# Designing a minibinder against a DUF4145 protein

The target is a DUF4145 domain-containing protein from Actinomycetes.

Target sequence: MPGYSADPYLPHGAEDVFDEPRADIDWLPATVRGRRFEDVPSPVRGAASEAYECQSIHSFRAAILMARSVVEAVAKDQGVVDGPLVKKIDALAERGIISALVKDTAHEIRHMGNEMAHGDFVQDVTEEECDDVLNFMSVLLDAVYQQPAKLTRFRAQRQARTSAKTTH

Starting binder: SDDDDDEWLDMLEEMAEIAEVLAEELRERADRVERAARESGSEELEEKAKRIRRVAKRLVEIFEELIEDFKRRRRAS

Computed backbone of the complex, before any changes:
């Protein structure tokens, strides 16, 4: 069965409540699809979306190389610009930008990307391995950008609520 | 150190070489999709081919940019 996303039992815009609108044409062939990364800066967001575009067309090695470049872009965006990626990831954690767990996931992205570059070029990468690496990339972006932005918005709303109470 | 920097540059250059091979793979896939688009008159397949070509271009550019950024910072330090 080709990679059509449409389930025959969901043909007429039946809800896929967590995805891009599956427009009124659910049965369309699998498309080259990126992913939206709210609150992620443009240079990083573009590369992250392009990693998912690679995955969507089953180019798993390209997706992993893209994900590795996203980690570089995150470090650069955060002002961590010196040395090899291993040192940049460690510096992100040391500066408190990412937790120890997120640091470990970023290192796994780095290891997989390095294997694509150095290693057995014919080594097969499974769809599951690719999915895991891109998920690790998404966790990194959530930790660095998305959760802090959500927290900032939440605090602003709570503070506005408190200020409204005080004016009375 | 200079030794770490040389290993880093070598790694990026190897990644750029792999990126070129993968980009060629993607362009060949795009050619097949584009041919199918012309035979069927499908605008959707034509758009898919364009996006695959864009991804191939971006893959190469990303590693070229990383190499250029590294060289620029090395000269500045």
């Amino acid at each position: 069965m080709p990679g059509y996303s449409a389930d025959p039992y969901l043909p007429h815009g039946a809800e896929d409540v967590f995805d891009e609108p599956r427009a009124d044409i659910d049965w369309l062939p699998a498309t080259v699809r990126g992913r939206r990364f709210e609150d992620v800066p443009s240079p990083v967001r573009g590369a992250a979306s392009e990693a998912y575009e690679c995955q969507s067309i089953h180019s798993f090695r390209a997706a992993i190389l893209m994900a590795r470049s996203v980690v570089e872009a995150v470090a650069k965006d955060q002002g961590v610009v010196d040395g090899p990626l291993v040192k940049k990831i460690d510096a992100l954690a040391e500066r408190g930008i990412i937790s120890a767990l997120v640091k470990d996931t970023a290192h796994e992205i780095r290891h997989m990307g390095n294997e694509m570059a150095h290693g057995d070029f014919v080594q097969d990468v499974t769809e599951e391995e690719c999915d895991d690496v891109l998920n690790f990339m998404s966790v990194l972006l959530d930790a660095v950008y998305q959760q802090p932005a959500k927290l900032t918005r939440f605090r602003a709303q709570r503070q506005a609520r408190t200020s409204a109470k005080t004016t009375h | 150190s200079d030794d770490d920097d040389d290993e880093w540059l070598d790694m990026l250059e190897e990644m750029a070489e792999i990126a070129e091979v993968l980009a060629e793979e993607l362009r060949e896939r795009a050619d097949r999709v584009e041919r199918a688009a012309r035979e069927s008159g499908s605008e959707e397949l034509e758009e898919k081919a364009k996006r695959i070509r864009r991804v191939a271009k971006r893959l190469v550019e990303i590693f070229e940019e990383l190499i250029e950024d590294f060289k620029r910072r090395r000269r500045a330090s």

All structures and binding effects here are computed estimates, untested by experiment.

## Trial 1: E44Q and V55E

Both mutations lie in the binder's second helix, where E44 has no stable target contact and V55 rests against target E53.

Per the model, the pair severely impairs recognition, and the starting design remains the baseline. No reliable bound arrangement emerges. V55E is the likelier cause, since it puts a negative charge beside a target glutamate.

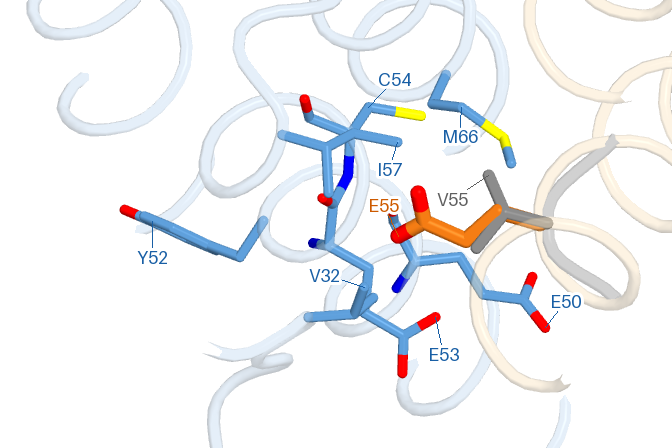
V55E, overlaid on the baseline pose, near target E50, E53 and I57, with the old side chain gray, the new one orange and target residues blue. The close-ups each come from a single predicted structure, whose polar contacts are dashed; only those that persist from model to model count as bonds in the text.

## Trial 2: K48R and R58Q

In helix 2, K48 hydrogen-bonds to the backbone of target A30 and touches target T31 and V32. Binder R58 forms a salt bridge with target E50.

The variant is predicted to bind worse and is dropped. R48 keeps only the V32 contact, and neutral Q58 touches E50 without pairing charges. Either loss could explain the decline.

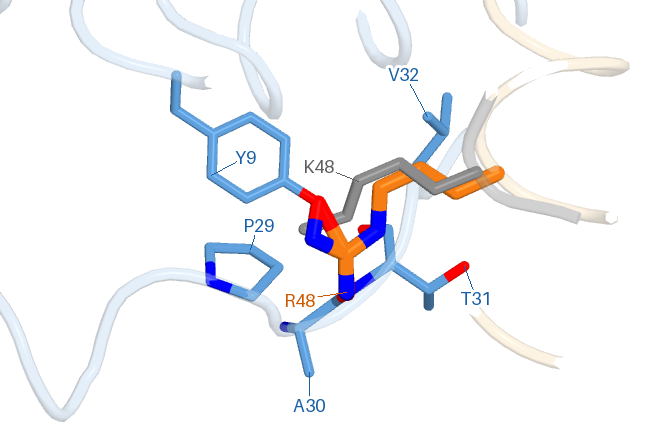
K48R beside target A30, T31 and V32.

## Trial 3: I62V

I62, in helix 2, leans on target M66.

I62V is predicted to favor binding and becomes the baseline. Valine keeps that contact, while binder R73 gains a hydrogen bond to the backbone of target V81. Removing one carbon may let the helix settle more comfortably.

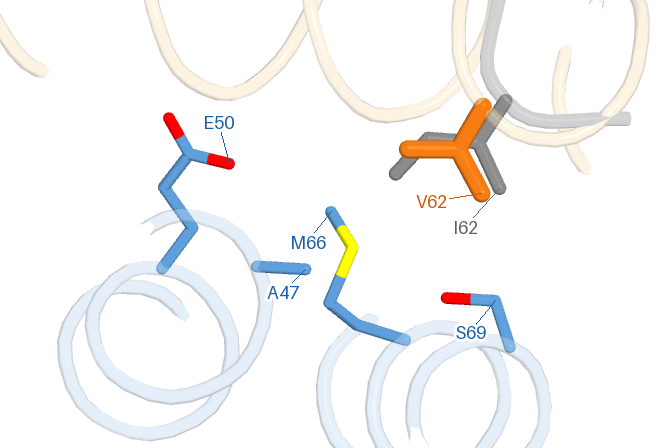
I62V beside target M66 and S69.

## Trial 4: L26Y and L59W

L26, in helix 1, only grazes target I57 and S59. Binder L59, in helix 2, sits against target M66.

Predicted affinity is heavily compromised, so the baseline stands. The model cannot place this binder with confidence. Two bulky rings may overcrowd the interface or the binder's own core, though either alone could be responsible.

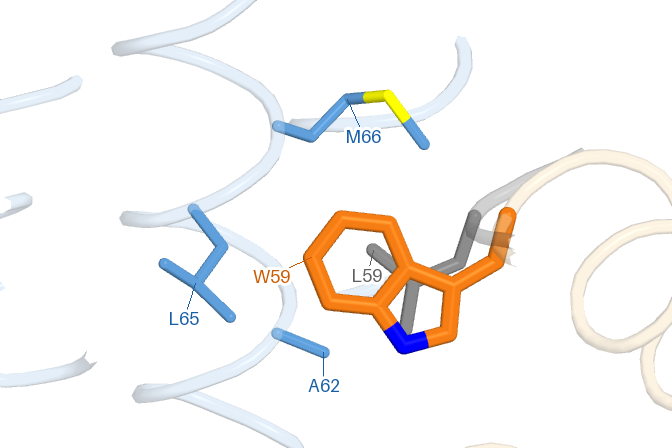
L59W, overlaid on the baseline pose, near target A62, L65 and M66.

## Trial 5: R51M and R58F

These helix 2 arginines make polar contacts: R51 with the backbone of target V32, and R58 with the charge of target E50.

Compared with the baseline, the pair produces looser predicted binding and is discarded. M51 still touches V32, and F58 meets E50 and target M66, but the hydrogen bond and salt bridge are gone. Both unfavorable R58 variants lose the E50 pairing, which suggests it matters, although each also sacrifices a backbone hydrogen bond.

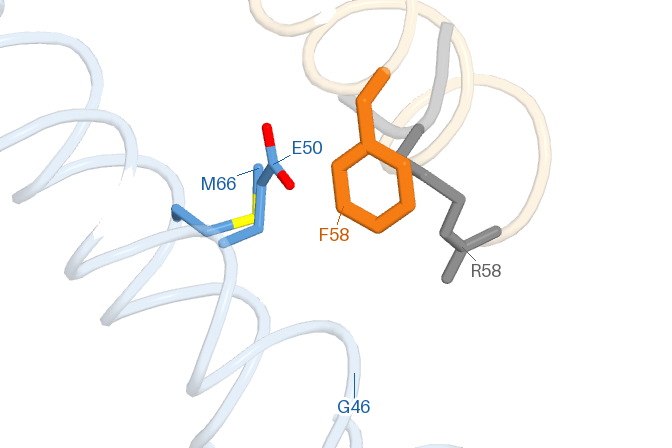
R58F beside target E50 and M66.

## Trial 6: A36K and F63Y

A36, in helix 1, has no lasting target contact. F63, in helix 2, lies against target L65 and S69.

With these mutations, recognition is expected to improve, and both enter the baseline. Y63 keeps the ring's contacts and adds a hydrogen bond to the L65 backbone, a plausible benefit of its hydroxyl. K36 reaches target W27, and binder R29 and R32 form salt bridges with target D26, so the credit cannot be assigned.

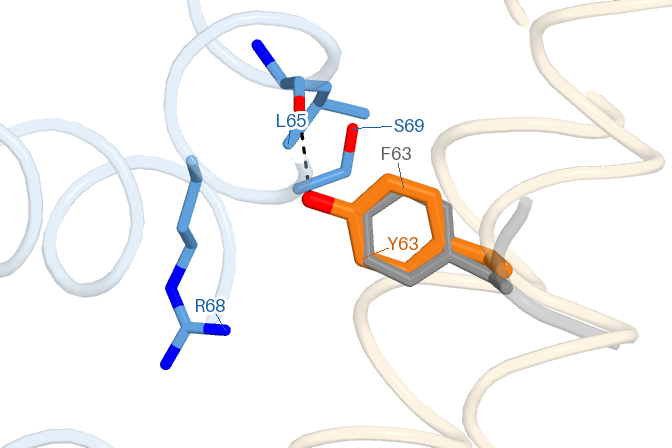
F63Y beside target L65, R68 and S69.

## Trial 7: I18P

I18, in helix 1, nestles among target L65, A117 and F121.

Per the model, I18P greatly impairs recognition, and it is rejected. Proline touches target M116 and A117 but loses L65 and F121, and other helix 1 contacts disappear. Lacking a backbone NH, it probably distorts the helix.

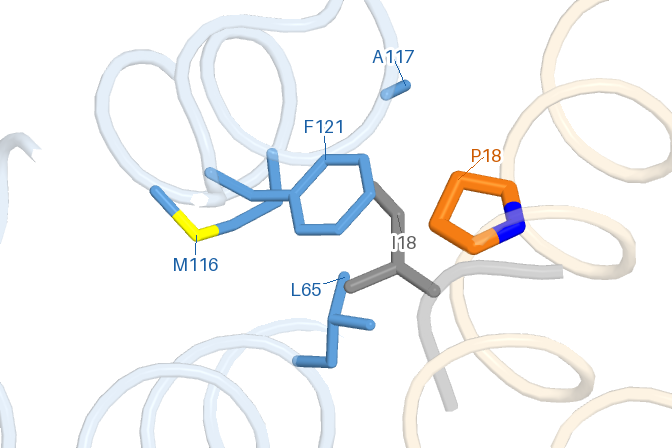
I18P among target L65, M116, A117 and F121.

## Trial 8: M11E and R73H

M11, in helix 1, contacts target N114 and H118. R73, late in helix 2, touches V81 in a target loop.

The variant is predicted to bind better and becomes the baseline. E11 forms a salt bridge with target R68 and a hydrogen bond to the backbone of target L85, despite approaching the negative target E72. H73 hydrogen-bonds to target D82, and replacing arginine may ease the repulsion from target K76 seen in the starting design. Either mutation could help. The D26 salt bridges vanish, so they appear dispensable.

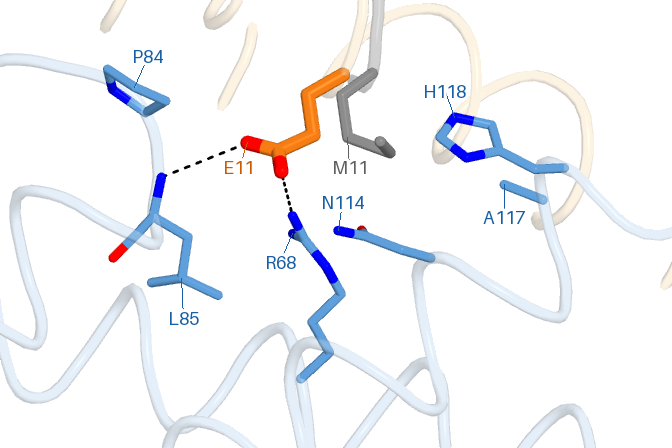
M11E near target R68, L85, N114 and H118.

## Trial 9: W8A and V55L

W8, in helix 1, now covers target D82, G83, P84 and K88. V55, in helix 2, touches target E53.

The pair is favorable for predicted binding, and both are carried forward. A8 retains G83 and P84, suggesting that this loop needs no large ring. L55 spreads across target E50, E53 and C54, perhaps filling space better without the repulsion a glutamate would bring. Their separate contributions are unknown.

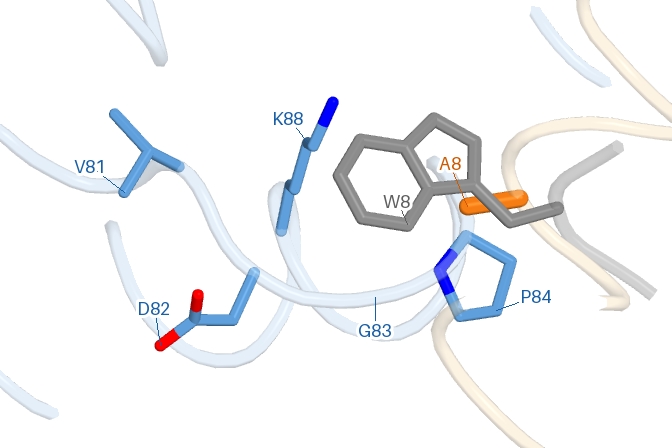
W8A beside target D82, G83, P84 and K88.

## Trial 10: K36I

In the current baseline, K36 of helix 1 no longer holds a steady target contact.

Predicted affinity is essentially unaltered, and lysine stays. Isoleucine reaches target L28 without evident benefit, so this position is probably peripheral.

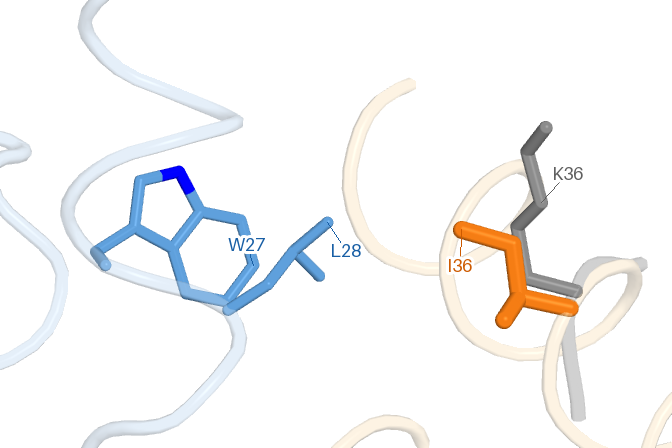
K36I near target W27 and L28.

## Trial 11: H73I

H73, in helix 2, touches target V81 and hydrogen-bonds to target D82.

Compared with the baseline, H73I gives about equivalent predicted binding and is not adopted. Isoleucine keeps V81 but cannot make the hydrogen bond, which therefore seems to contribute little.

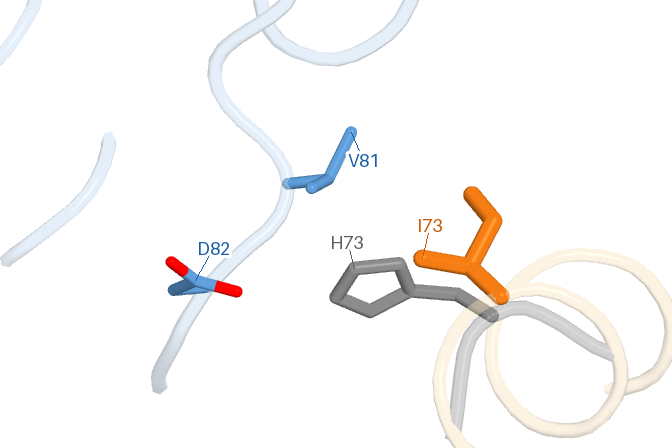
H73I beside target V81 and D82.

## Trial 12: E25V

E25, in helix 1, forms a salt bridge with target R61.

With E25V, recognition is expected to continue much as before, and the baseline is kept. Valine makes no persistent target contact. The lost bridge may be worth little because water competes for exposed charges.

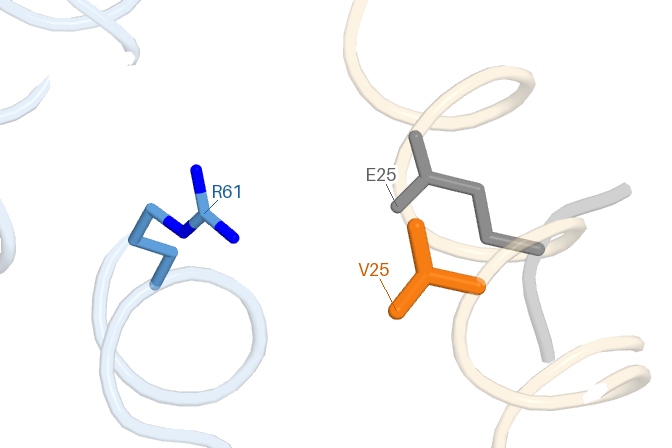
E25V near target R61.

## Trial 13: L22Y and R29K

In helix 1, L22 fits against target R61, A62 and L65. Binder R29 hydrogen-bonds to target S59 and the backbone of target I57.

Per the model, the pair leaves recognition about intact, and the baseline holds. Y22 adds target M116 to leucine's contacts, while K29 keeps both hydrogen bonds and also reaches the backbone of target H58. Each apparently does its predecessor's job, and the extra contacts bring no clear gain.

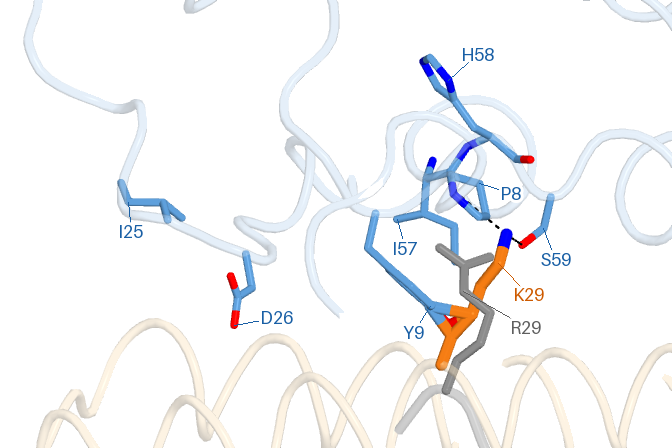
R29K beside target I57, H58 and S59.

## Trial 14: I18A and L59V

I18, in helix 1, contacts target L65 and A117. L59, in helix 2, contacts target A62, L65 and M66.

The variant is predicted to bind about equally and is not kept. A18 retains only A117 and V59 only M66, while binder E14 regains a hydrogen bond to target H118. Tolerance of alanine suggests that proline's problem at position 18 is backbone geometry. Position 59 appears to accept a smaller side chain.

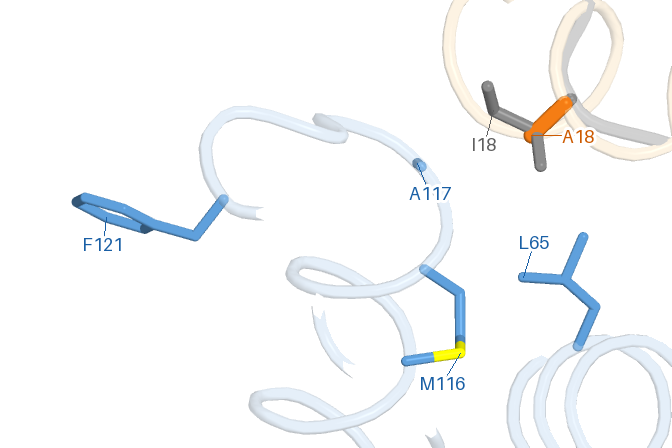
I18A near target L65, M116, A117 and F121.

## Trial 15: E11V and I52F

E11, in helix 1, pairs with target R68 and hydrogen-bonds to the backbone of target L85, close to target E72. I52, in helix 2, touches target I57.

The pair is roughly neutral for predicted binding, leaving the baseline unchanged. V11 only brushes target R68 and N114, while F52 contacts target V32 as well as I57. Glutamate's lost bonds may be offset by relief of E72 repulsion or by the added packing.

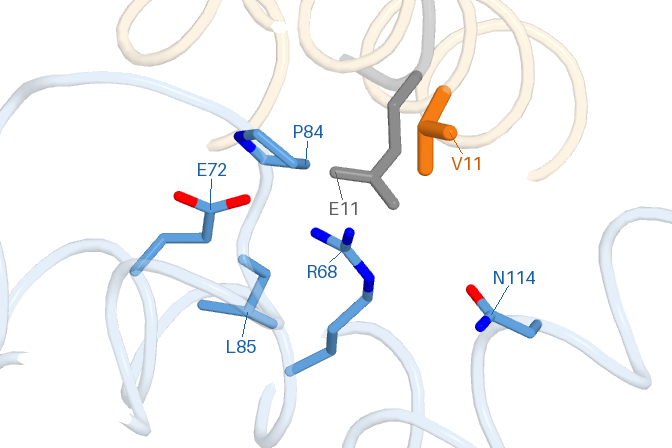
E11V near target R68, E72, L85 and N114.

## The best design

The best design comes from trial 9 and carries W8A, M11E, A36K, V55L, I62V, F63Y and R73H. It is predicted to bind far better than the starting design, with a confidently modeled interface.

Final binder: SDDDDDEALDELEEMAEIAEVLAEELRERADRVERKARESGSEELEEKAKRIRRLAKRLVEVYEELIEDFKRHRRAS

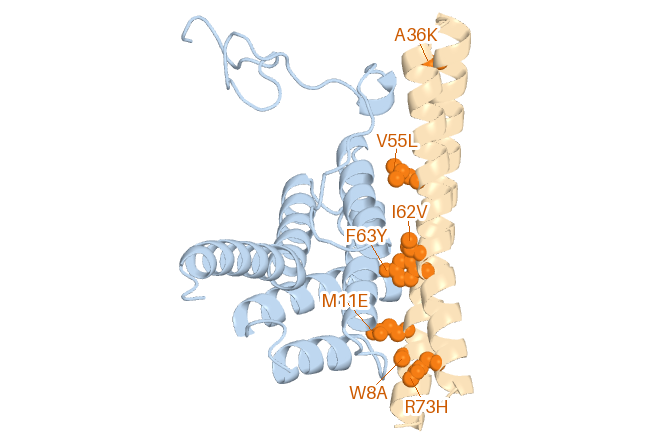
The final complex, with the target pale blue, the binder pale orange and the changed side chains as orange spheres.

## What this target wants

The predictions favor two intact helices presenting nonpolar side chains to the target surface around A62, L65, M66 and A117. Binder positions 15, 18, 22, 59, 62 and 63 form this center. Valine is preferred to isoleucine at 62, the only improvement isolated to one mutation. Tyrosine at 63, leucine at 55 and alanine at 8 each belong to a favorable pair.

Around that center, the predictions favor keeping binder R58 opposite target E50, along with K48 and R51 near the target's A30–V32 loop, although these were changed only in pairs. Binder position 29 can supply its hydrogen bonds with arginine or lysine. Positions 11, 25, 36 and 73 appear more permissive, accepting nonpolar replacements.

The clearest thing to avoid is proline at binder position 18. Paired mutations also warn against a negative charge at 55, large rings at 26 and 59 together, and trading the polar contacts of helix 2 for extra nonpolar surface.